# Editing a minibinder against an Arcobacter DUF448 protein

The target is a DUF448 domain-containing protein from Arcobacter sp.

Target sequence: MDLVKKPVRTCINCRGKFHQNNLLRLQCINKQLDVYKGFGRSFYLCDDCVNQDINRLCKSIYRQCKNKADYEKQLKEIIEEWMTK

Starting minibinder: SRLDKMIDELDKLFDKYPEIEKNAPKTHKEVENFLPNHKSFMDTIYDVSGLTEEDILYLLDYLKEVEKNASKVSPKVLEFFEEMKKIIEKYQ

Predicted structure:
């Protein structure tokens, strides 16, 4: 039952509500940004937000990862992979 | 906002109890024996930054069940859930 369909979740950048399966799911482990690995806290970006200015997205990431590490390269790589399928 | 403040406190609670994230499979296993929707419950907790008011009510019901089954979870896990309940009730 608990694995059938994921509910609606909030994008951290625009605060819009989207079905979980339509969101890019991310996490921070040891101050490093990565795609969700199945454990720990996660957060989400929607399709519209991943196409926005990378500097604005990084600001949302700083809040979630609680540091100002340079995530730009990691985020760009993750977004490129997610958008290409 | 009141929900935003609650979420901030809940998020900081994870910093006080890092084992909840580091040992997530273990925490899932501890609650599995008495919570019928334990995966949904734990997933909701980990999605703390995206919680809605409906999610908060859902969590509160499950936290009451954890309290009833306090002997079935490790002391650190119980402390985490009890503090979570206190934070939620503070903003009710």
């Amino acid at each position: 039952m608990d694995l059938v369909k994921k509910p609606v979740r909030t994008c951290i950048n625009c605060r819009g509500k989207f079905h979980q399966n339509n969101l890019l799911r991310l996490q921070c482990i040891n101050k490093q940004l990565d795609v969700y690995k199945g454990f720990g806290r996660s957060f989400y970006l929607c399709d519209d937000c991943v196409n926005q200015d990378i500097n604005r997205l990084c600001k949302s990431i700083y809040r979630q990862c609680k540091n100002k590490a340079d995530y730009e390269k990691q985020l760009k790589e993750i977004i490129e992979e997610w958008m290409t399928k | 906002s009141r929900l935003d403040k609650m979420i901030d406190e809940l998020d900081k609670l994870f910093d006080k109890y890092p084992e909840i994230e580091k040992n997530a499979p273990k925490t899932h296993k501890e609650v599995e024996n008495f919570l019928p929707n334990h995966k949904s419950f734990m997933d909701t907790i980990y999605d703390v930054s995206g919680l809605t008011e409906e999610d908060i009510l859902y969590l509160l019901d499950y936290l009451k069940e954890v309290e009833k089954n306090a002997s079935k979870v490790s002391p650190k896990v119980l402390e985490f859930f009890e503090e979570m309940k206190k934070i939620i009730e503070k903003y009710q």

All structures and binding outcomes here are computed predictions, and none has been measured.

## Phenylalanine 14 to glutamate

The predicted effect of this edit is unfavorable for binding. It replaces an aromatic ring in the binder's first helix with a negative charge. Neither version has a reliable pose on the target, so contacts cannot explain the result.

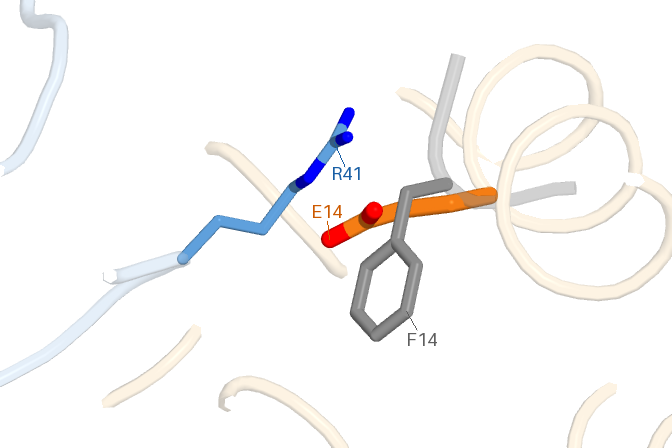
Phenylalanine 14 to glutamate, with the old side chain in gray, the new one in orange and target Arg41 in blue. Dashes in these pictures mark polar contacts in a single prediction; the text counts only contacts that most of the models share.

## Tyrosine 46 to lysine

This variant is predicted to be a worse binder. The third helix trades a broad ring for a flexible, positive side chain. With the binder's placement still uncertain, no particular interaction can be blamed.

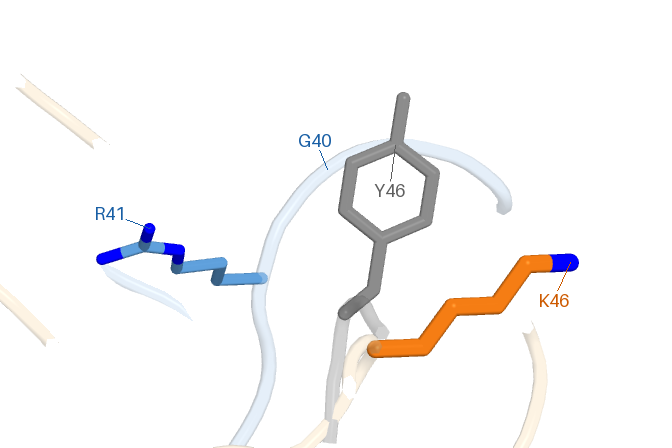
Tyrosine 46 to lysine, with target Gly40 and Arg41.

## Glutamate 21 to glycine

With glycine here, the complex is expected to be less stable. Glycine removes an acidic side chain and tends to loosen helices, in this case the second, but there is no dependable pose to check either idea against. The starting sequence remains the working design.

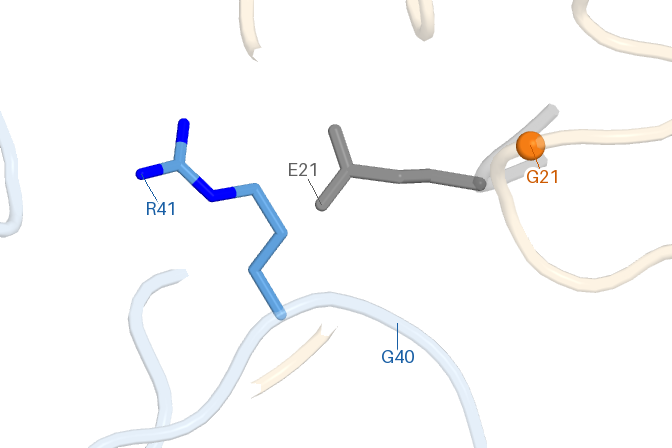
Glutamate 21 to glycine, with target Gly40 and Arg41.

## Glycine 50 to threonine

Against the working design, this variant is predicted to bind better, and a credible pose appears. Thr50, in a binder loop, rests against target Arg9, Phe43 and Tyr44 and makes backbone hydrogen bonding with target Thr10. Its branched side chain may steady the loop beside these strand residues. The edit is carried forward.

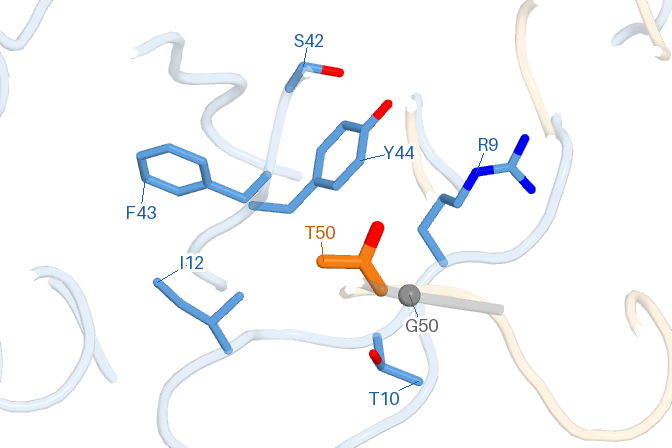
Glycine 50 to threonine, with target Arg9, Thr10, Phe43 and Tyr44 among the residues drawn.

## Aspartate 47 to arginine

This charge reversal is modelled as unfavorable for binding. The loop's Asp47 forms salt bridges with target Arg9 and Arg25 and hydrogen bonds with Ser42 and Tyr44. Arginine gives these up and brings a positive charge close to Arg9, a likely source of repulsion. The binder shifts, gaining contacts at target Gly40 and Arg41 but losing Thr50's backbone-to-backbone bond. Asp47 stays.

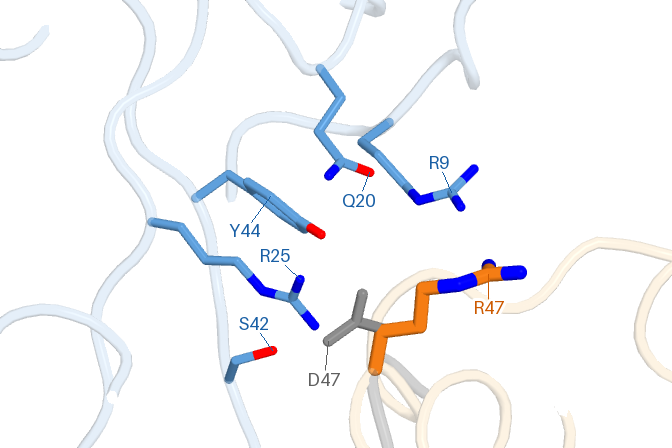
Aspartate 47 to arginine, with target Arg9, Gln20, Arg25, Ser42 and Tyr44.

## Serine 49 to asparagine

The prediction is a far better binder. Locally there is little to show for it: the loop's Ser49 hydrogen-bonds to target Gln64, whereas asparagine only grazes Gln64 and Arg15.

The pose moves, however. Binder Asp11 and Asp15 pick up a backbone hydrogen bond and a salt bridge, respectively, with target Arg41, and binder Glu21 settles against Gly40. Asp47 loses both its salt bridges, and Asp15 its bridge to target Lys66. The new seating may be the benefit, though the previous variant gains the same contacts and fares worse. Asn49 joins the working design.

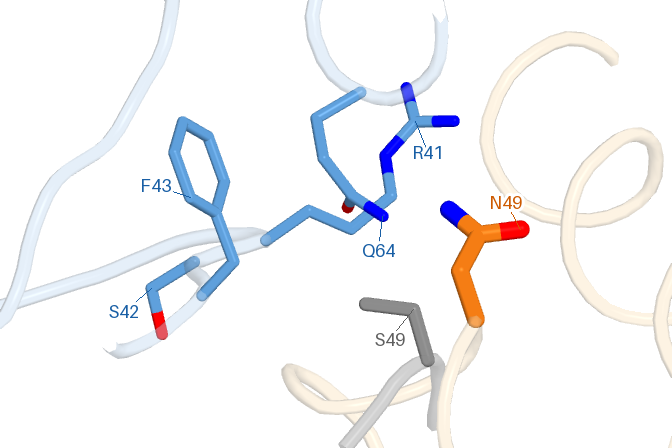
Serine 49 to asparagine, with target Arg41, Ser42, Phe43 and Gln64.

## Threonine 52 to isoleucine

If the binder takes this edit, the complex is expected to be much less stable. Thr52, in a loop, just brushes target Lys17, while the greasier isoleucine packs against both Val8 and Lys17. But the pose shifts, restoring Asp47's salt bridges and undoing the new contacts at target Gly40 and Arg41. The extra packing seems to cost more than it earns.

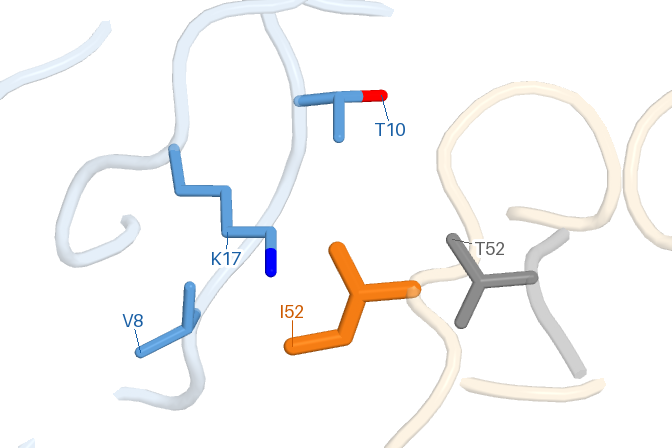
Threonine 52 to isoleucine, with target Val8, Thr10 and Lys17.

## Aspartate 8 to glutamate and threonine 27 to valine

Compared with the working design, this pair is predicted to bind better. The positions lie in the first and second helices, and neither holds a steady target contact before or after. Elsewhere, binder Asn37 gains packing against target Val4. Both replacements generally suit helices better than the originals, so the effect may run through the fold, but neither edit can be credited alone. Both are kept.

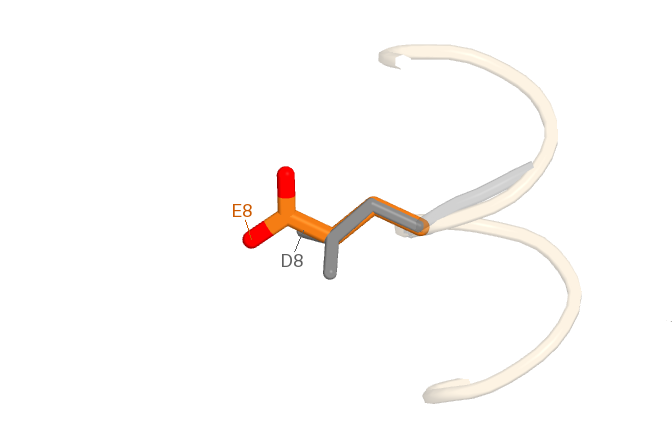
Aspartate 8 to glutamate, with no target residue near enough to draw.

## Aspartate 61 to glutamate and tyrosine 62 to glutamate

The computed effect is strongly unfavorable for binding. In the fourth helix, Tyr62 packs on target Leu3 and hydrogen-bonds to the backbone of Leu3 and Val4, while Asp61 lightly touches Met1 and Leu3. Neither glutamate keeps a steady contact, and binder Pro36 and Asn37 also lose contacts with this end of the target. The tyrosine looks like the larger loss, though the pair cannot establish that.

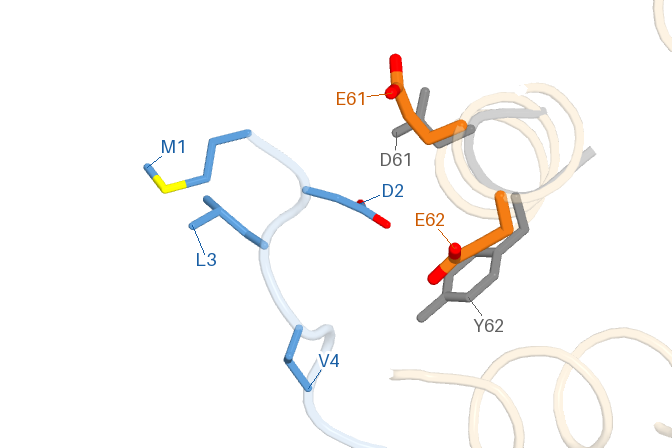
Aspartate 61 and tyrosine 62 to glutamate, with target Met1, Asp2, Leu3 and Val4.

## Threonine 52 to isoleucine, with Glu8 and Val27 in place

On the updated working design, this edit gives a worse predicted binder. Isoleucine again packs on target Val8 and Lys17, and the shifted binder again swaps contacts at target Gly40 and Arg41 for salt bridges from its Asp47. Thr52 stays.

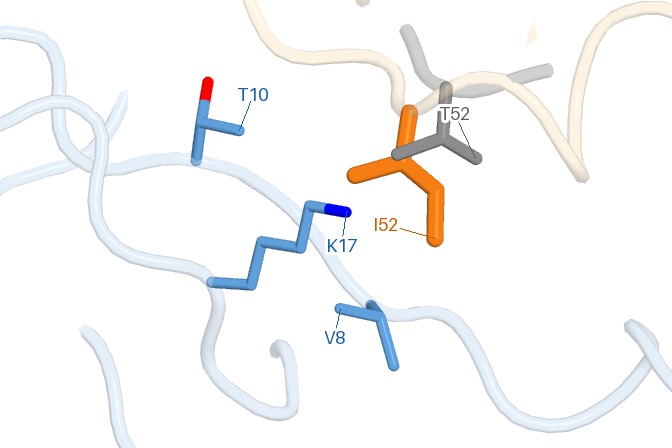
Threonine 52 to isoleucine, with the old binder laid onto the new pose and target Val8, Thr10 and Lys17 drawn.

## Lysine 5 to arginine and threonine 52 to isoleucine

With both edits, the modelled complex is less stable. Position 5, in the binder's first helix, has no lasting target contact as either residue. Ile52 makes its familiar packing, and contacts with target Gly40 and Arg41 are lost as the pose moves, just as with isoleucine alone.

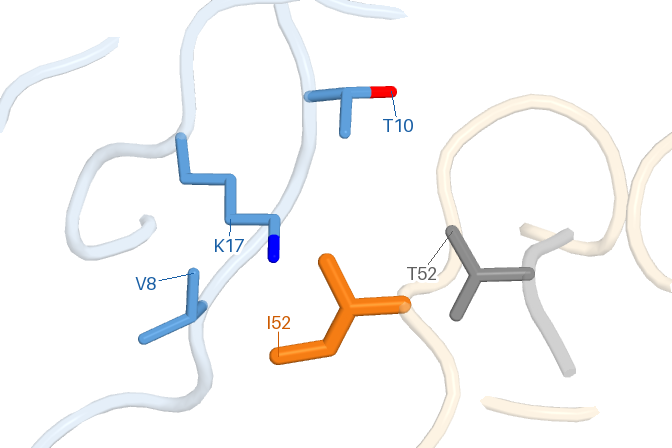
Threonine 52 to isoleucine, with target Val8, Thr10 and Lys17.

## Threonine 52 to isoleucine and valine 73 to isoleucine

Relative to the working design, predicted binding is worse. Position 73 sits in a binder loop without steady target contact either way. Ile52 meets target Val8 and Lys17, and the same contacts at Gly40 and Arg41 disappear. That recurring trade suggests isoleucine favors a poorer seating of the whole binder.

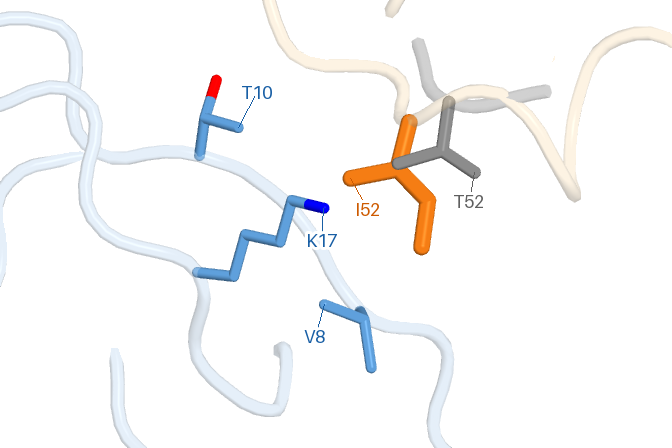
Threonine 52 to isoleucine, with the old binder overlaid on the new pose beside target Val8, Thr10 and Lys17.

## Aspartate 55 to asparagine

This edit is predicted to be highly unfavorable for binding. Asp55, in the fourth helix, forms a salt bridge with target Lys6. Asparagine, similar in size but neutral, instead hydrogen-bonds to target Arg9 and the backbone of Val8. The pose shifts, and binder Pro36 and Asn37 lose their hold on target Leu3 and Val4. The charge pair probably helps anchor this whole segment.

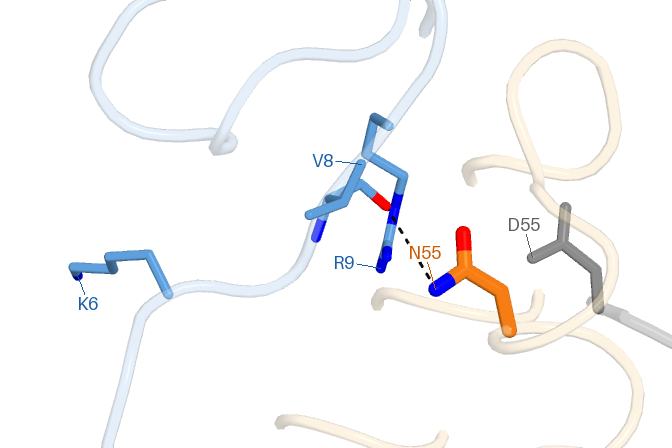
Aspartate 55 to asparagine, with target Lys6, Val8 and Arg9.

## Lysine 5 to arginine

Alone, this edit makes a worse binder in the prediction. The charge is preserved, and neither side chain steadily touches the target. Binder Pro36 loses packing on target Leu3, and Asn37 and Ser40 on target Lys5, but the contacts do not reveal how the edit causes this.

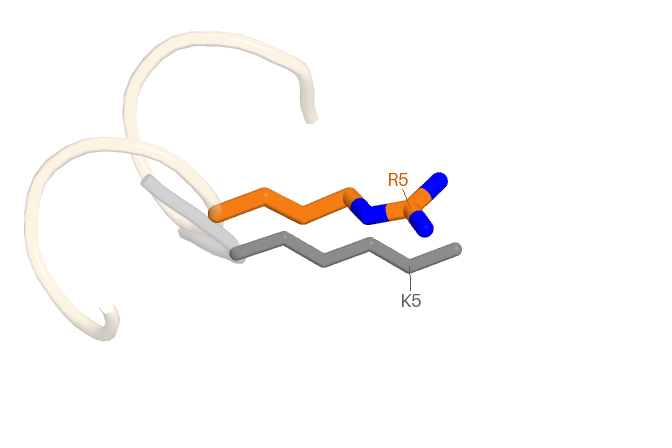
Lysine 5 to arginine, with no target residue close enough to show.

## Tyrosine 62 to glutamate

Given this edit alone, the complex is expected to be far less stable. The ring's packing on target Leu3 and the hydrogen bonds to the Leu3 and Val4 backbone vanish, along with contacts from binder Pro36 and Asn37. So this edit suffices for a large predicted loss, presumably because glutamate cannot cover a leucine as an aromatic ring does.

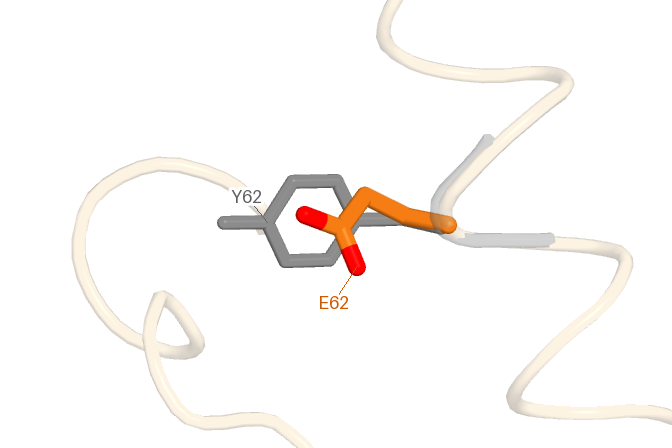
Tyrosine 62 to glutamate, with the old binder laid onto the new pose and no target residue near enough to draw.

## Lysine 5 to arginine and aspartate 61 to glutamate

Set against the working design, this variant is predicted to bind worse. Arg5 makes no steady contact, and Glu61 grazes target Met1 but no longer Leu3. Binder Pro36 and Asn37 lose packing on target residues 3 to 5. Since Arg5 is unfavorable alone, Glu61's share is unclear.

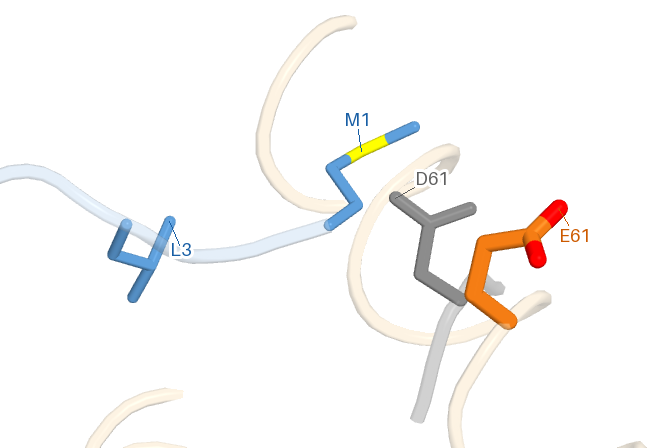
Aspartate 61 to glutamate, with target Met1 and Leu3.

## Lysine 5 to arginine and aspartate 55 to asparagine

The modelled effect is markedly unfavorable for binding. Arg5 again has no steady contact, while Asn55 exchanges the salt bridge with target Lys6 for hydrogen bonds to Val8 and Arg9. The pose moves and contacts with target Leu3 and Val4 are lost, mirroring Asn55 alone.

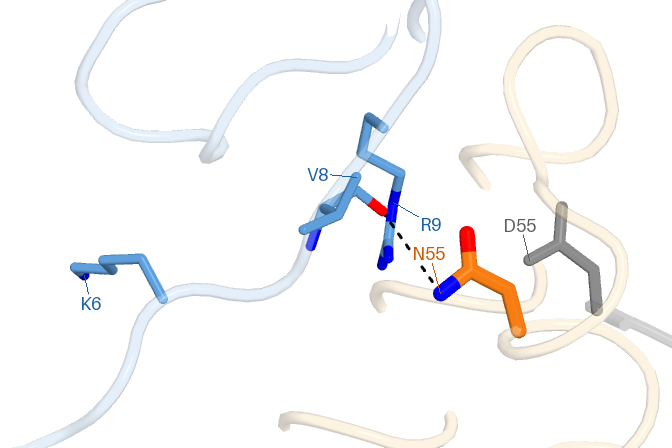
Aspartate 55 to asparagine, with target Lys6, Val8 and Arg9.

## Valine 73 to isoleucine

The result is a worse predicted binder. The loop residue grows by one carbon and still has no steady target contact, so the interface offers no explanation. Val73 stays.

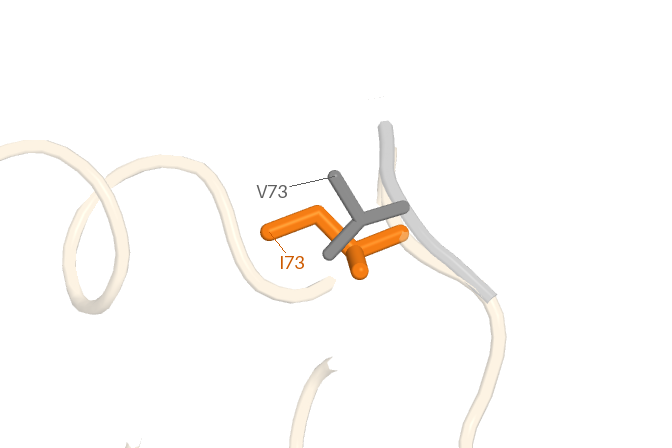
Valine 73 to isoleucine, with no target residue within drawing range.

## The best design

The best design carries aspartate 8 to glutamate, threonine 27 to valine, serine 49 to asparagine and glycine 50 to threonine. It is predicted to bind far better than the start, with a confidently modelled interface.

Final sequence: SRLDKMIEELDKLFDKYPEIEKNAPKVHKEVENFLPNHKSFMDTIYDVNTLTEEDILYLLDYLKEVEKNASKVSPKVLEFFEEMKKIIEKYQ

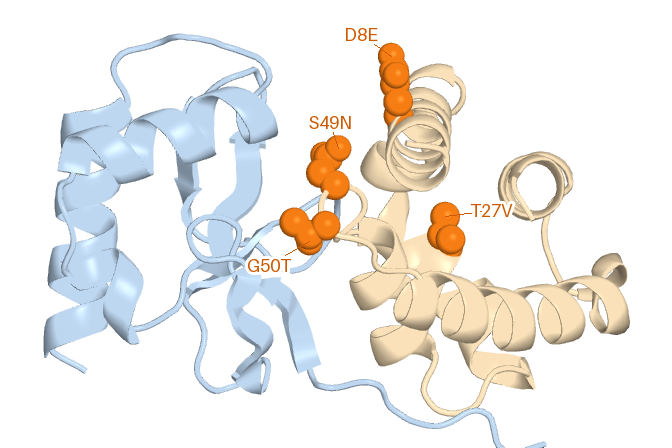
The whole final complex, with the target in pale blue, the binder in pale orange and the changed side chains as orange spheres.

## What this target wants

The predictions favor a firm hold on the target's N-terminal loop. Binder position 62 suits tyrosine, which both covers Leu3 and bonds to the backbone, and position 55 suits a negative charge facing Lys6. Binder Pro36, Asn37, Ser40 and Tyr58 support this grip.

They also favor acids and rings around the target's loop from Phe39 to Ser42. In the final model, binder Asp11, Asp15 and Glu21 form salt bridges with Arg41, Phe14 packs against it, and Tyr46 lies along Phe39, Gly40 and Arg41. Binder Asp43 pairs with target Arg25. In the binder's own loop, Asn49 and Thr50 are preferred, probably for how they seat the binder.

The predictions argue against arginine at binder position 47, isoleucine at 52, a neutral amide at 55 and glutamate at 62. Even conservative swaps at 5 and 73 fare worse, and added local contacts tend to disappoint when they loosen either of the two main grips.